Biochemist: What surface of the target, methionyl-tRNA formyltransferase from Bacillota, does this nanobody cover?

Structural biologist: Mostly loops and strands: a loop of lysines and serines, a stretch rich in methionine, and a glycine beside a short helix. The structures and binding outcomes here are all computed, not measured.

Biochemist: Here is the target: MNIEIEPLFTERVDFDTFSKSDLRAVKIVNCEEVPKSSKLLKFTLDDGTNDERIILSGIKEFYRPEELIGKNVIAILNLPPRNMMGMESNGMLLSFECKVDGKEIVKLSFIDDGVIPGSKLY

And the starting binder, numbered sequentially rather than by an antibody scheme: QVQLVESGGGLVQAGGSLRLSCAASGFPISTADSRWYRQAPGKEREWVAAILSTGDPTYYADSVKGRFTISRDNAKNTVYLQMNSLKPEDTAVYYCNVDLLGPFGQVEEYWGQGTQVTVSA

Modelled complex:
């Protein structure tokens, strides 16, 4: 079994730069396949506000929507919006990535159910 | 570097046919969802056809269904749009579009420069 993991950092980051990232717990309230896309899932998220947050992610080959609904994950919320397939995506779900025997393994950043959506990660 | 180069456009009489090509470089076309869009003068760009990387399903806008066929040749790294029974309303610049899966679940879209199709009455 050949496990490939990206090596640890080569440069340090200052705290002010790190602190600019708005990392939050979010709850997946809905997840659905994107029509006419082989790659995208559409996530409807509770980010602790009264508004639904939409994030599109290219993880369809790794997960079925039904296994994700109700889960809590970590997201970065303050990336510039992106338009994909005519939809606006606001943020990015964080995931872990490595290779095992040359095959990509992707896992979302699942967190404890007790974490309240919108809680900030420090 | 990802590049898409469209070709095959031109002037054709109504009822005629053209075949557009989108030659891809910098990635295997087999890994991309590939699409054709078009933009007529003074109008917004509209989706025309798609061929997905997984399972090769094809999709068409209602306005072209039955007349246009999208296909892919992985060995030539090229996507095609066969356009039959052309009408003056098909006159537009046609654009090739792909999406590619990047790291961390990021999907990136790329566009070609476009090729002009003009259909005369």

Take T31I, in CDR1. The binder's T31 hydrogen-bonds through its backbone to the target's K39. What's the predicted verdict on binding?

Structural biologist: No real change, so the start remains our baseline. Isoleucine keeps that bond, which probably needs no particular side chain.

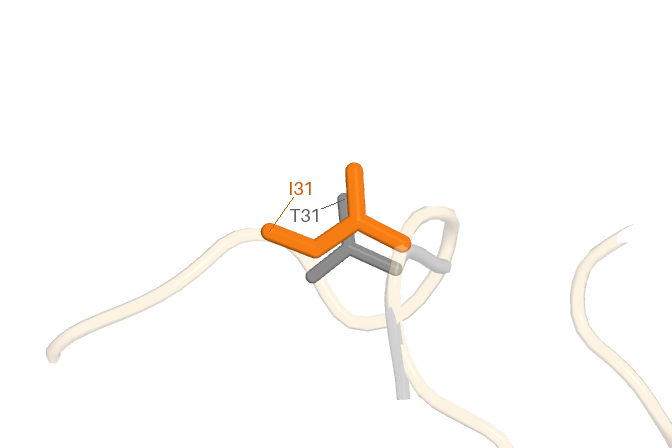
T31I, with no target residue near enough to draw; close-ups show old side chains in gray, new ones in orange and target residues in blue. Here and below, any dashes link polar atoms that lie close in one sampled model; the description keeps to bonds found in a majority of the models.

Biochemist: In D33E/S53N/E109K, the original D33 grips the target's S38 and salt-bridges its K39, S53 hydrogen-bonds to both, and E109 bonds to the target's M85 backbone. Is this mutant predicted to bind less effectively?

Structural biologist: Yes, far less. No reliable pose emerges. Longer side chains may disrupt the close polar fit around the target's S38, but the charge reversal could also contribute.

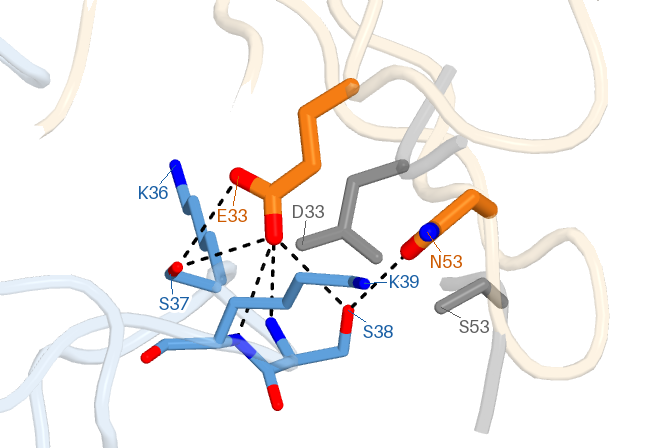
D33E and S53N beside target residues K36 to K39.

Biochemist: D33H/L52Q/E109Y changes those same two acids, plus L52, which lies against the target's K36, S37 and S38. Is predicted binding up, down or flat?

Structural biologist: Sharply down, with no dependable pose. Losing an acid beside the target's lysine and making the leucine polar are both plausible causes.

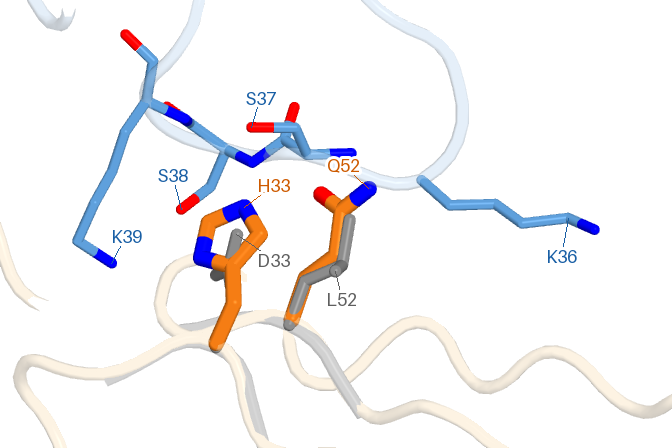
D33H and L52Q, laid onto the baseline pose, beside target residues K36 to K39.

Biochemist: T31D/D33V/L52P replaces three residues touching that lysine-serine loop. Say whether it's expected to hurt or help binding.

Structural biologist: It hurts badly, and the binder cannot be placed with confidence. Valine cannot make aspartate's side-chain bonds, and proline may distort CDR2, though their effects can't be separated.

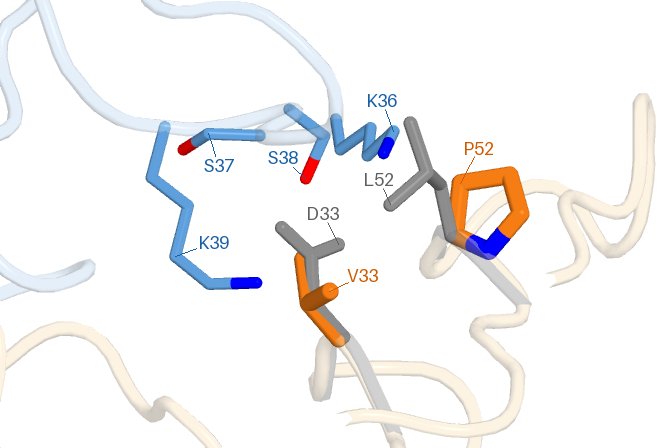
D33V and L52P, overlaid on the baseline pose, with target residues K36 to K39.

Biochemist: Now G105R, in CDR3, where the glycine pairs backbone to backbone with the target's G58. What's the computed verdict?

Structural biologist: Favorable: stronger predicted binding, and a new baseline. Arginine keeps the pairing, adds hydrogen bonding to that backbone, rests on the target's G58, I59 and F62, and salt-bridges its E61 and E104. A long stem with a positive tip seems to suit a hydrophobic patch edged with acids, even though the binder's E109 loses its bond.

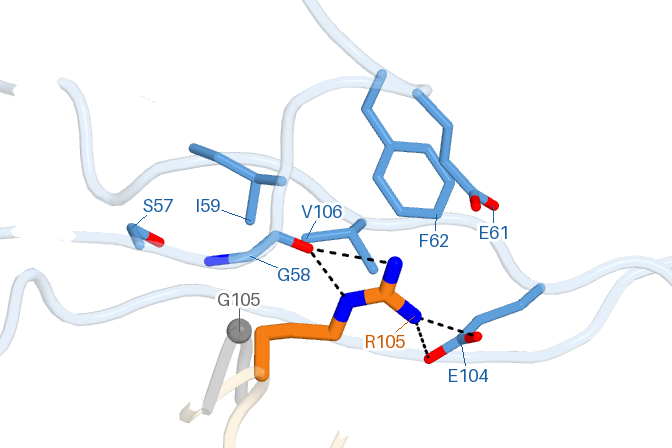
G105R among target residues G58, I59, E61, F62 and E104.

Biochemist: R35Q/L52F/R105Y replaces that arginine, the L52 against the target's K36 and S37, and R35, which bonds to the target's K36 backbone and touches its M85. Is modelled binding less effective?

Structural biologist: Yes, less effective. Glutamine only grazes the target's M85, while phenylalanine extends to its S38. Tyrosine keeps the backbone pairing and trades salt bridges for hydrogen bonds to the target's E97 and E104. Any of these could account for the loss.

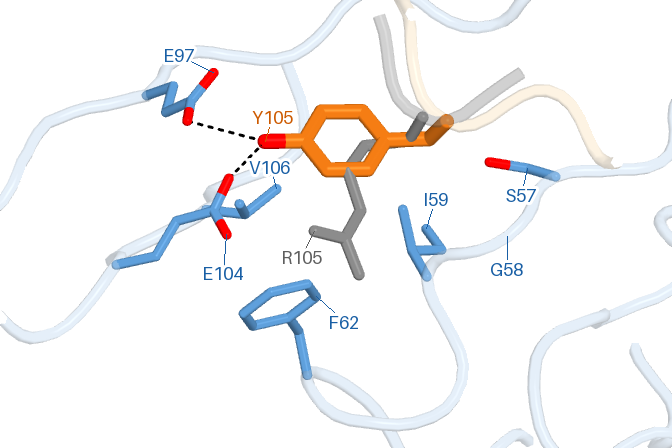
R105Y with target residues G58, I59, F62, E97, E104 and V106.

Biochemist: Consider T31I/G102N/E108D. T31 has its backbone bond to the target's K39, G102 has no lasting contact, and E108 now only brushes the target's R82. Up, down or flat in the prediction?

Structural biologist: Up, and all three substitutions carry forward. I31 keeps its bond, N102 grazes the target's R82, and D108 salt-bridges it. The binder's Q106 also settles against the target's R82 and M84. Since T31I alone changed little, the CDR3 pair is the likelier source.

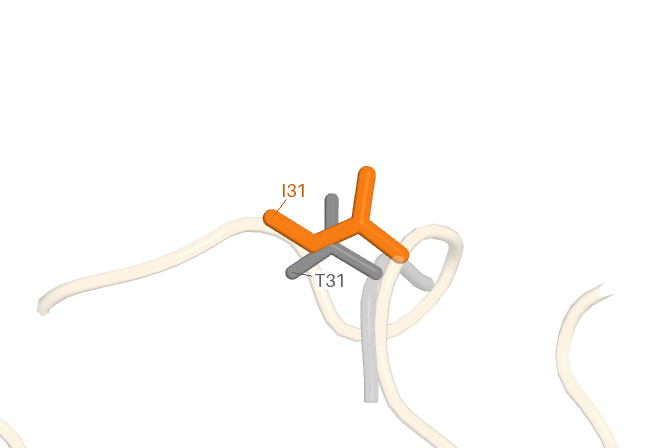
T31I, with no target residue close enough to show.

Biochemist: For T54V/P103R/V107L, T54 rests on the target's S38 and P103 skims its E97. V107 sits against the target's K39, L40 and M84, with a backbone bond to its R82. Does this hurt or help predicted binding?

Structural biologist: It helps, and becomes the baseline. V54 adds a backbone bond to the target's S38, R103 salt-bridges its E6, and L107 keeps valine's contacts while reaching its M85. Better charge pairing and fuller hydrophobic packing may share the credit.

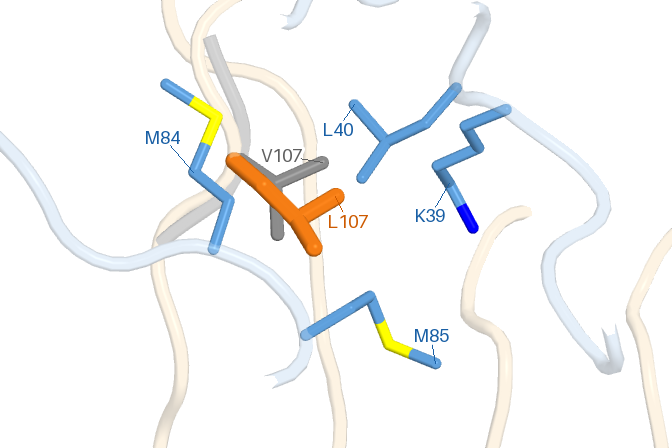
V107L against target residues K39, L40, M84 and M85.

Biochemist: L52D/Y59D/R103Y alters L52 on the target's K36 and S37, Y59 on its K36, and R103, paired with its E6. What's the predicted verdict?

Structural biologist: Unfavorable: weaker binding. D59 salt-bridges the target's K36, but D52 touches only its S38, and Y103 merely hydrogen-bonds to its E6. Perhaps covering the lysine's hydrocarbon stem is worth more than matching its charge.

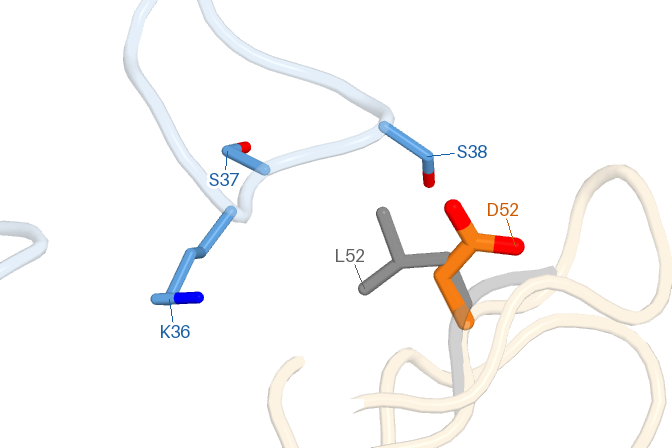
L52D beside target residues K36, S37 and S38.

Biochemist: D108E lengthens the acid that salt-bridges the target's R82. Is the binder expected to be less effective?

Structural biologist: No, about equally effective, and D108 stays. Glutamate hardly reaches the target's R82, and the binder's Q106 slips off it too. Those contacts apparently add little, so E108D alone is unlikely to explain the earlier gain.

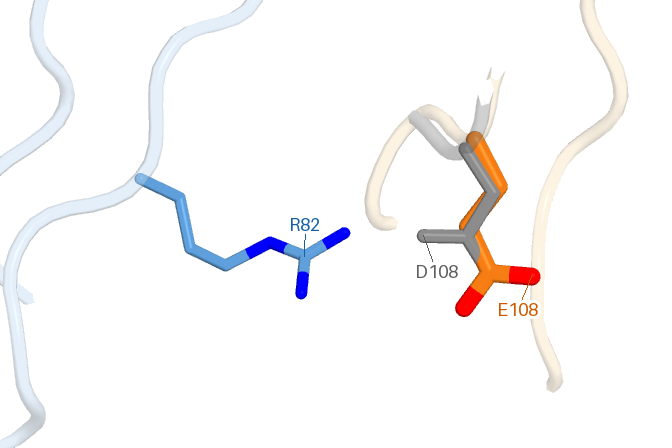
D108E beside the target's R82.

Biochemist: Take N102Y/R105Y/Q106Y. N102 grazes the target's R82, R105 spans its G58 and the nearby acids, and Q106 lies on its R82, M84 and M92. Is computed binding up, down or flat?

Structural biologist: Far down. Y102 finds no stable partner, and Y106 loses the target's M92. Y105 gives up the backbone pairing and salt bridges, moving to the target's M92 and S95. Tyrosine here kept that pairing before, so the combined bulk may be rearranging CDR3.

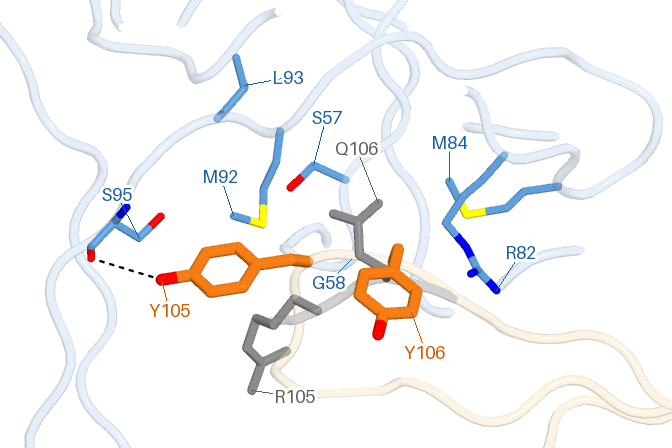
R105Y and Q106Y with target residues G58, R82, M84, M92 and S95.

Biochemist: In I31Q/A32G/L107R, I31 has a backbone bond to the target's K39 and A32 brushes it, while L107 nestles among its K39, L40, M84 and M85. Hurts or helps, as modelled?

Structural biologist: Hurts greatly. Q31 and G32 keep their predecessors' contacts, but R107 leaves the target's K39. The binder's D33 and D99 lose their salt bridges to that lysine, and its R105 releases the target's E61. A positive charge probably suits a hydrophobic site beside a lysine poorly, though glycine may also loosen CDR1.

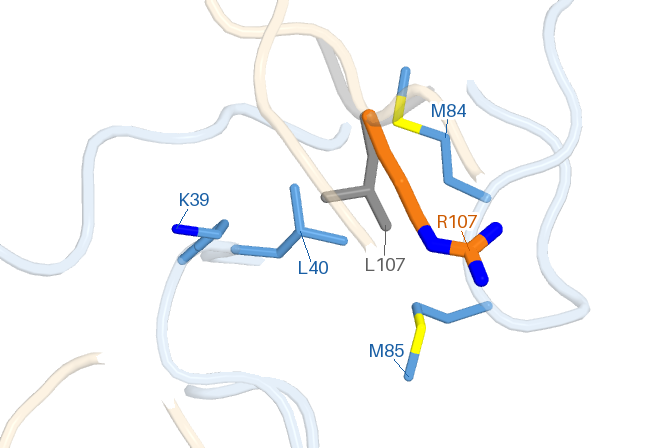
L107R with target residues K39, L40, M84 and M85.

Biochemist: A32D/Q106D/L107D puts acids at A32, lightly touching the target's K39, and at Q106 and L107, which cover its methionines. What's the predicted verdict?

Structural biologist: Very unfavorable: much weaker binding, in a shifted pose. D32 presses against the target's K39, D106 loses steady contact, and D107 just grazes the target's N83. Short, charged side chains are likely poor covers for methionines.

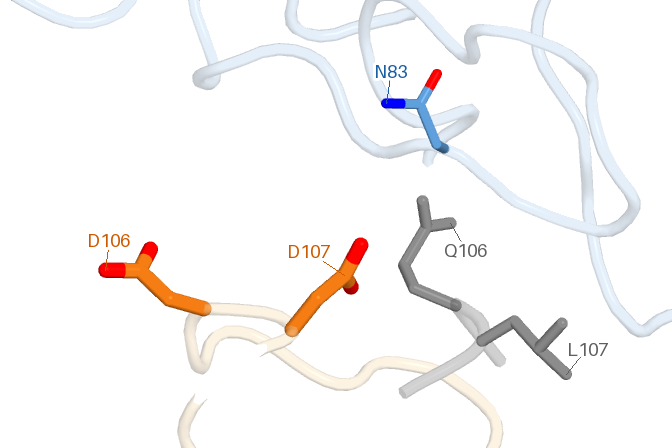
Q106D and L107D near the target's N83, with the old binder laid onto the new pose.

Biochemist: What about D33E/V54L/R105K? D33 holds the target's S38 and K39, V54 sits on its S38, and R105 reaches its G58, F62, E61 and E104. Is predicted binding less effective?

Structural biologist: Yes, less effective. E33 still bonds to the target's S38 but forms no salt bridge, and L54 scarcely touches that serine. K105 keeps the target's G58 and E104 but misses its E61 and F62. Even conservative substitutions may spoil the fit when combined.

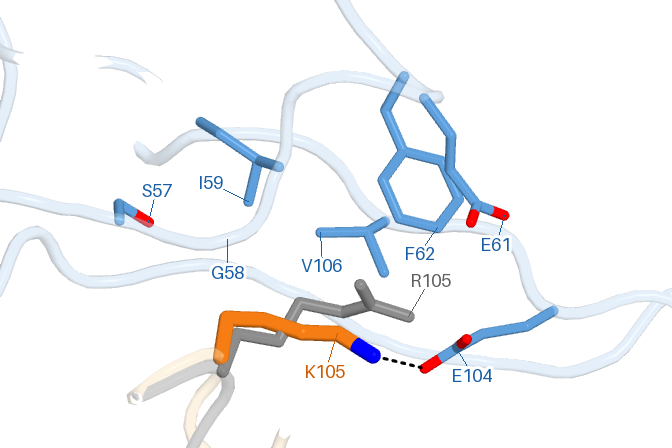
R105K with target residues G58, I59, E61, F62 and E104.

Biochemist: L107T shrinks the leucine lying among the target's K39, L40, M84 and M85. Up, down or flat for expected binding?

Structural biologist: Flat, so leucine stays. Threonine keeps the target's K39 and L40 and the backbone bond to its R82, but loses its methionines. The binder's D33 and D99 salt bridges vanish, while its S53 and Q106 gain hydrogen bonds. These may compensate; in any case, those salt bridges look dispensable.

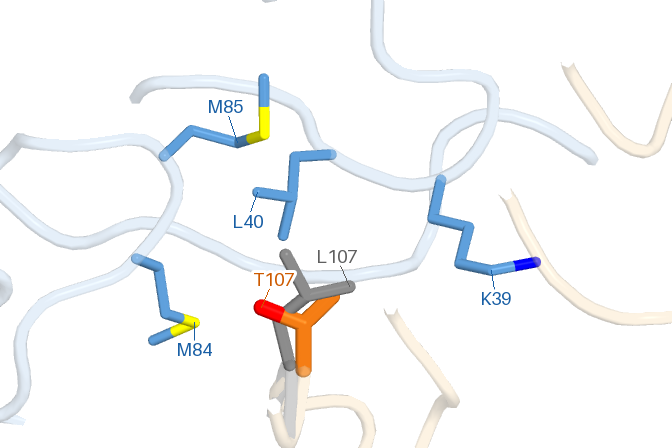
L107T with target residues K39, L40, M84 and M85.

Biochemist: D33E/L100Y/L101R changes the acid at the target's S38 and K39, the L100 that skims that K39, and L101, which rests on the target's K39 and G58. Say whether it hurts or helps in the prediction.

Structural biologist: It hurts severely. E33 lacks the salt bridge and Y100 has no lasting contact. R101 leaves the target's K39 for its F62, E61 and E104, while the binder's R105 loses some hydrogen bonding to the target's G58. The arginines may be competing for one site, although D33E is also suspect.

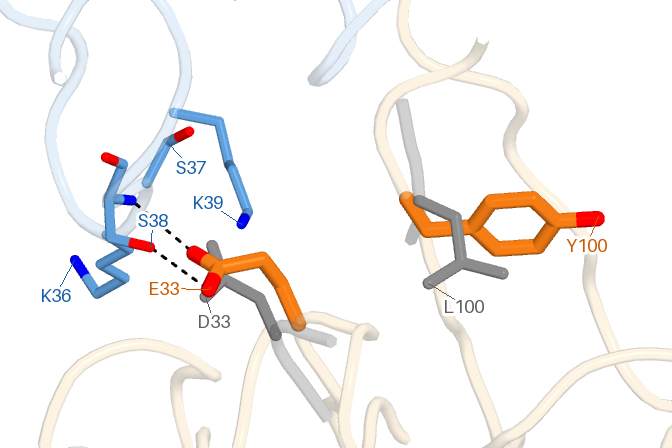
D33E and L100Y beside target residues K36 to K39.

Biochemist: In N102H/L107R/D108G, N102 brushes the target's R82, D108 salt-bridges it, and L107 fills the hydrophobic site alongside. What's the computed verdict?

Structural biologist: Strongly unfavorable: far weaker binding, with no trustworthy pose. L107R again accompanies a large loss, which suggests charge is unwelcome there, though it never appears alone.

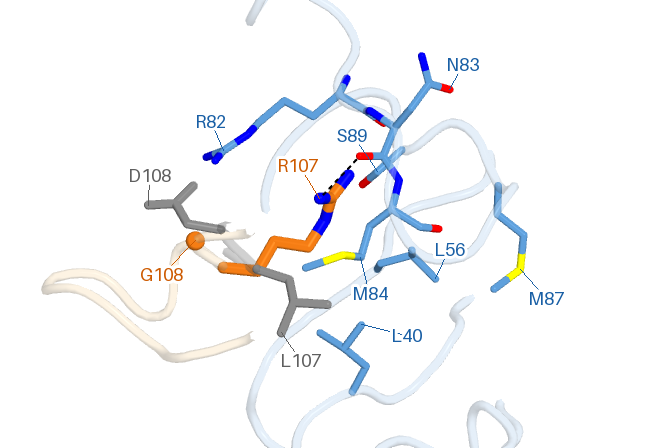
L107R and D108G near target residues L40, R82, N83 and M84.

Biochemist: R35S/R103Y/R105Y replaces three arginines: R35 at the target's K36 and M85, R103 at its E6, and R105 at its G58, E61 and E104. Is the binder predicted to be less effective?

Structural biologist: No, about equally effective, so the baseline stands. S35 loses contact, and Y103 hydrogen-bonds to the target's E6. Y105 keeps the backbone pairing, covers the target's I59, F62 and V106, and hydrogen-bonds to its E97 and E104. Tyrosine can apparently substitute, which casts suspicion on the accompanying changes in earlier mutants. The contacts don't fully explain this tolerance.

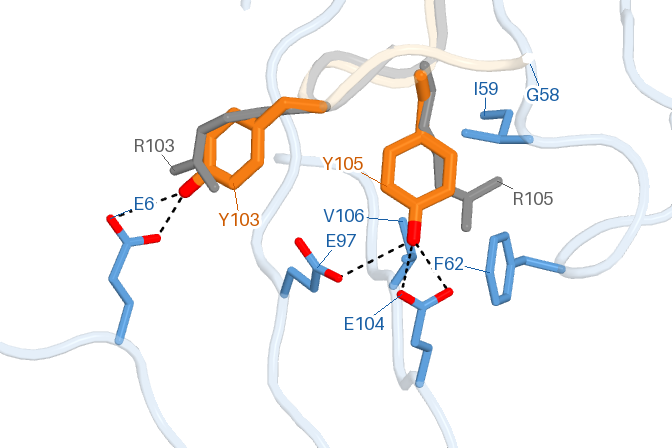
R103Y and R105Y with target residues E6, G58, I59, F62, E97, E104 and V106.

Biochemist: Which design is best overall?

Structural biologist: The one carrying T31I/T54V/G102N/P103R/G105R/V107L/E108D, with a confident modelled interface and far better predicted binding than the start: QVQLVESGGGLVQAGGSLRLSCAASGFPISIADSRWYRQAPGKEREWVAAILSVGDPTYYADSVKGRFTISRDNAKNTVYLQMNSLKPEDTAVYYCNVDLLNRFRQLDEYWGQGTQVTVSA

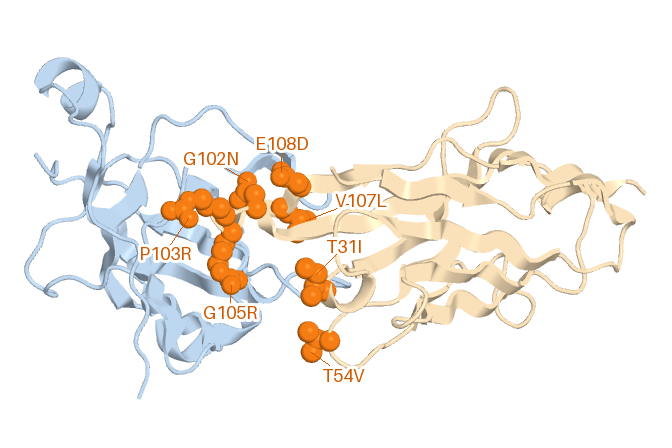
The final complex, with the target in pale blue, the binder in pale orange and side chains that differ from the start as orange spheres.

Biochemist: So what does this target want from a binder?

Structural biologist: The predictions favor a long side chain at binder position 105 that keeps the backbone pairing with the target's G58, covers its F62 and reaches the neighboring acids. Arginine gives the only gain traced to a single substitution, and tyrosine can serve in some combinations.

They also favor uncharged residues at binder positions 106 and 107, over the target's L40 and methionines: glutamine at the first, and leucine or threonine at the second. Against the lysine-serine loop, they favor keeping the binder's D33, L52, Y59 and L101. Every mutant replacing D33 or L52 fares worse, though always with other substitutions present. Binder positions 31, 35, 103 and 108 look more forgiving.

The predictions argue against charge at binder position 107, acids in place of the residues covering the target's K36, and crowding CDR3 with neighboring tyrosines or a competing arginine. Extra salt bridges seem a poor trade for lost packing and backbone fit.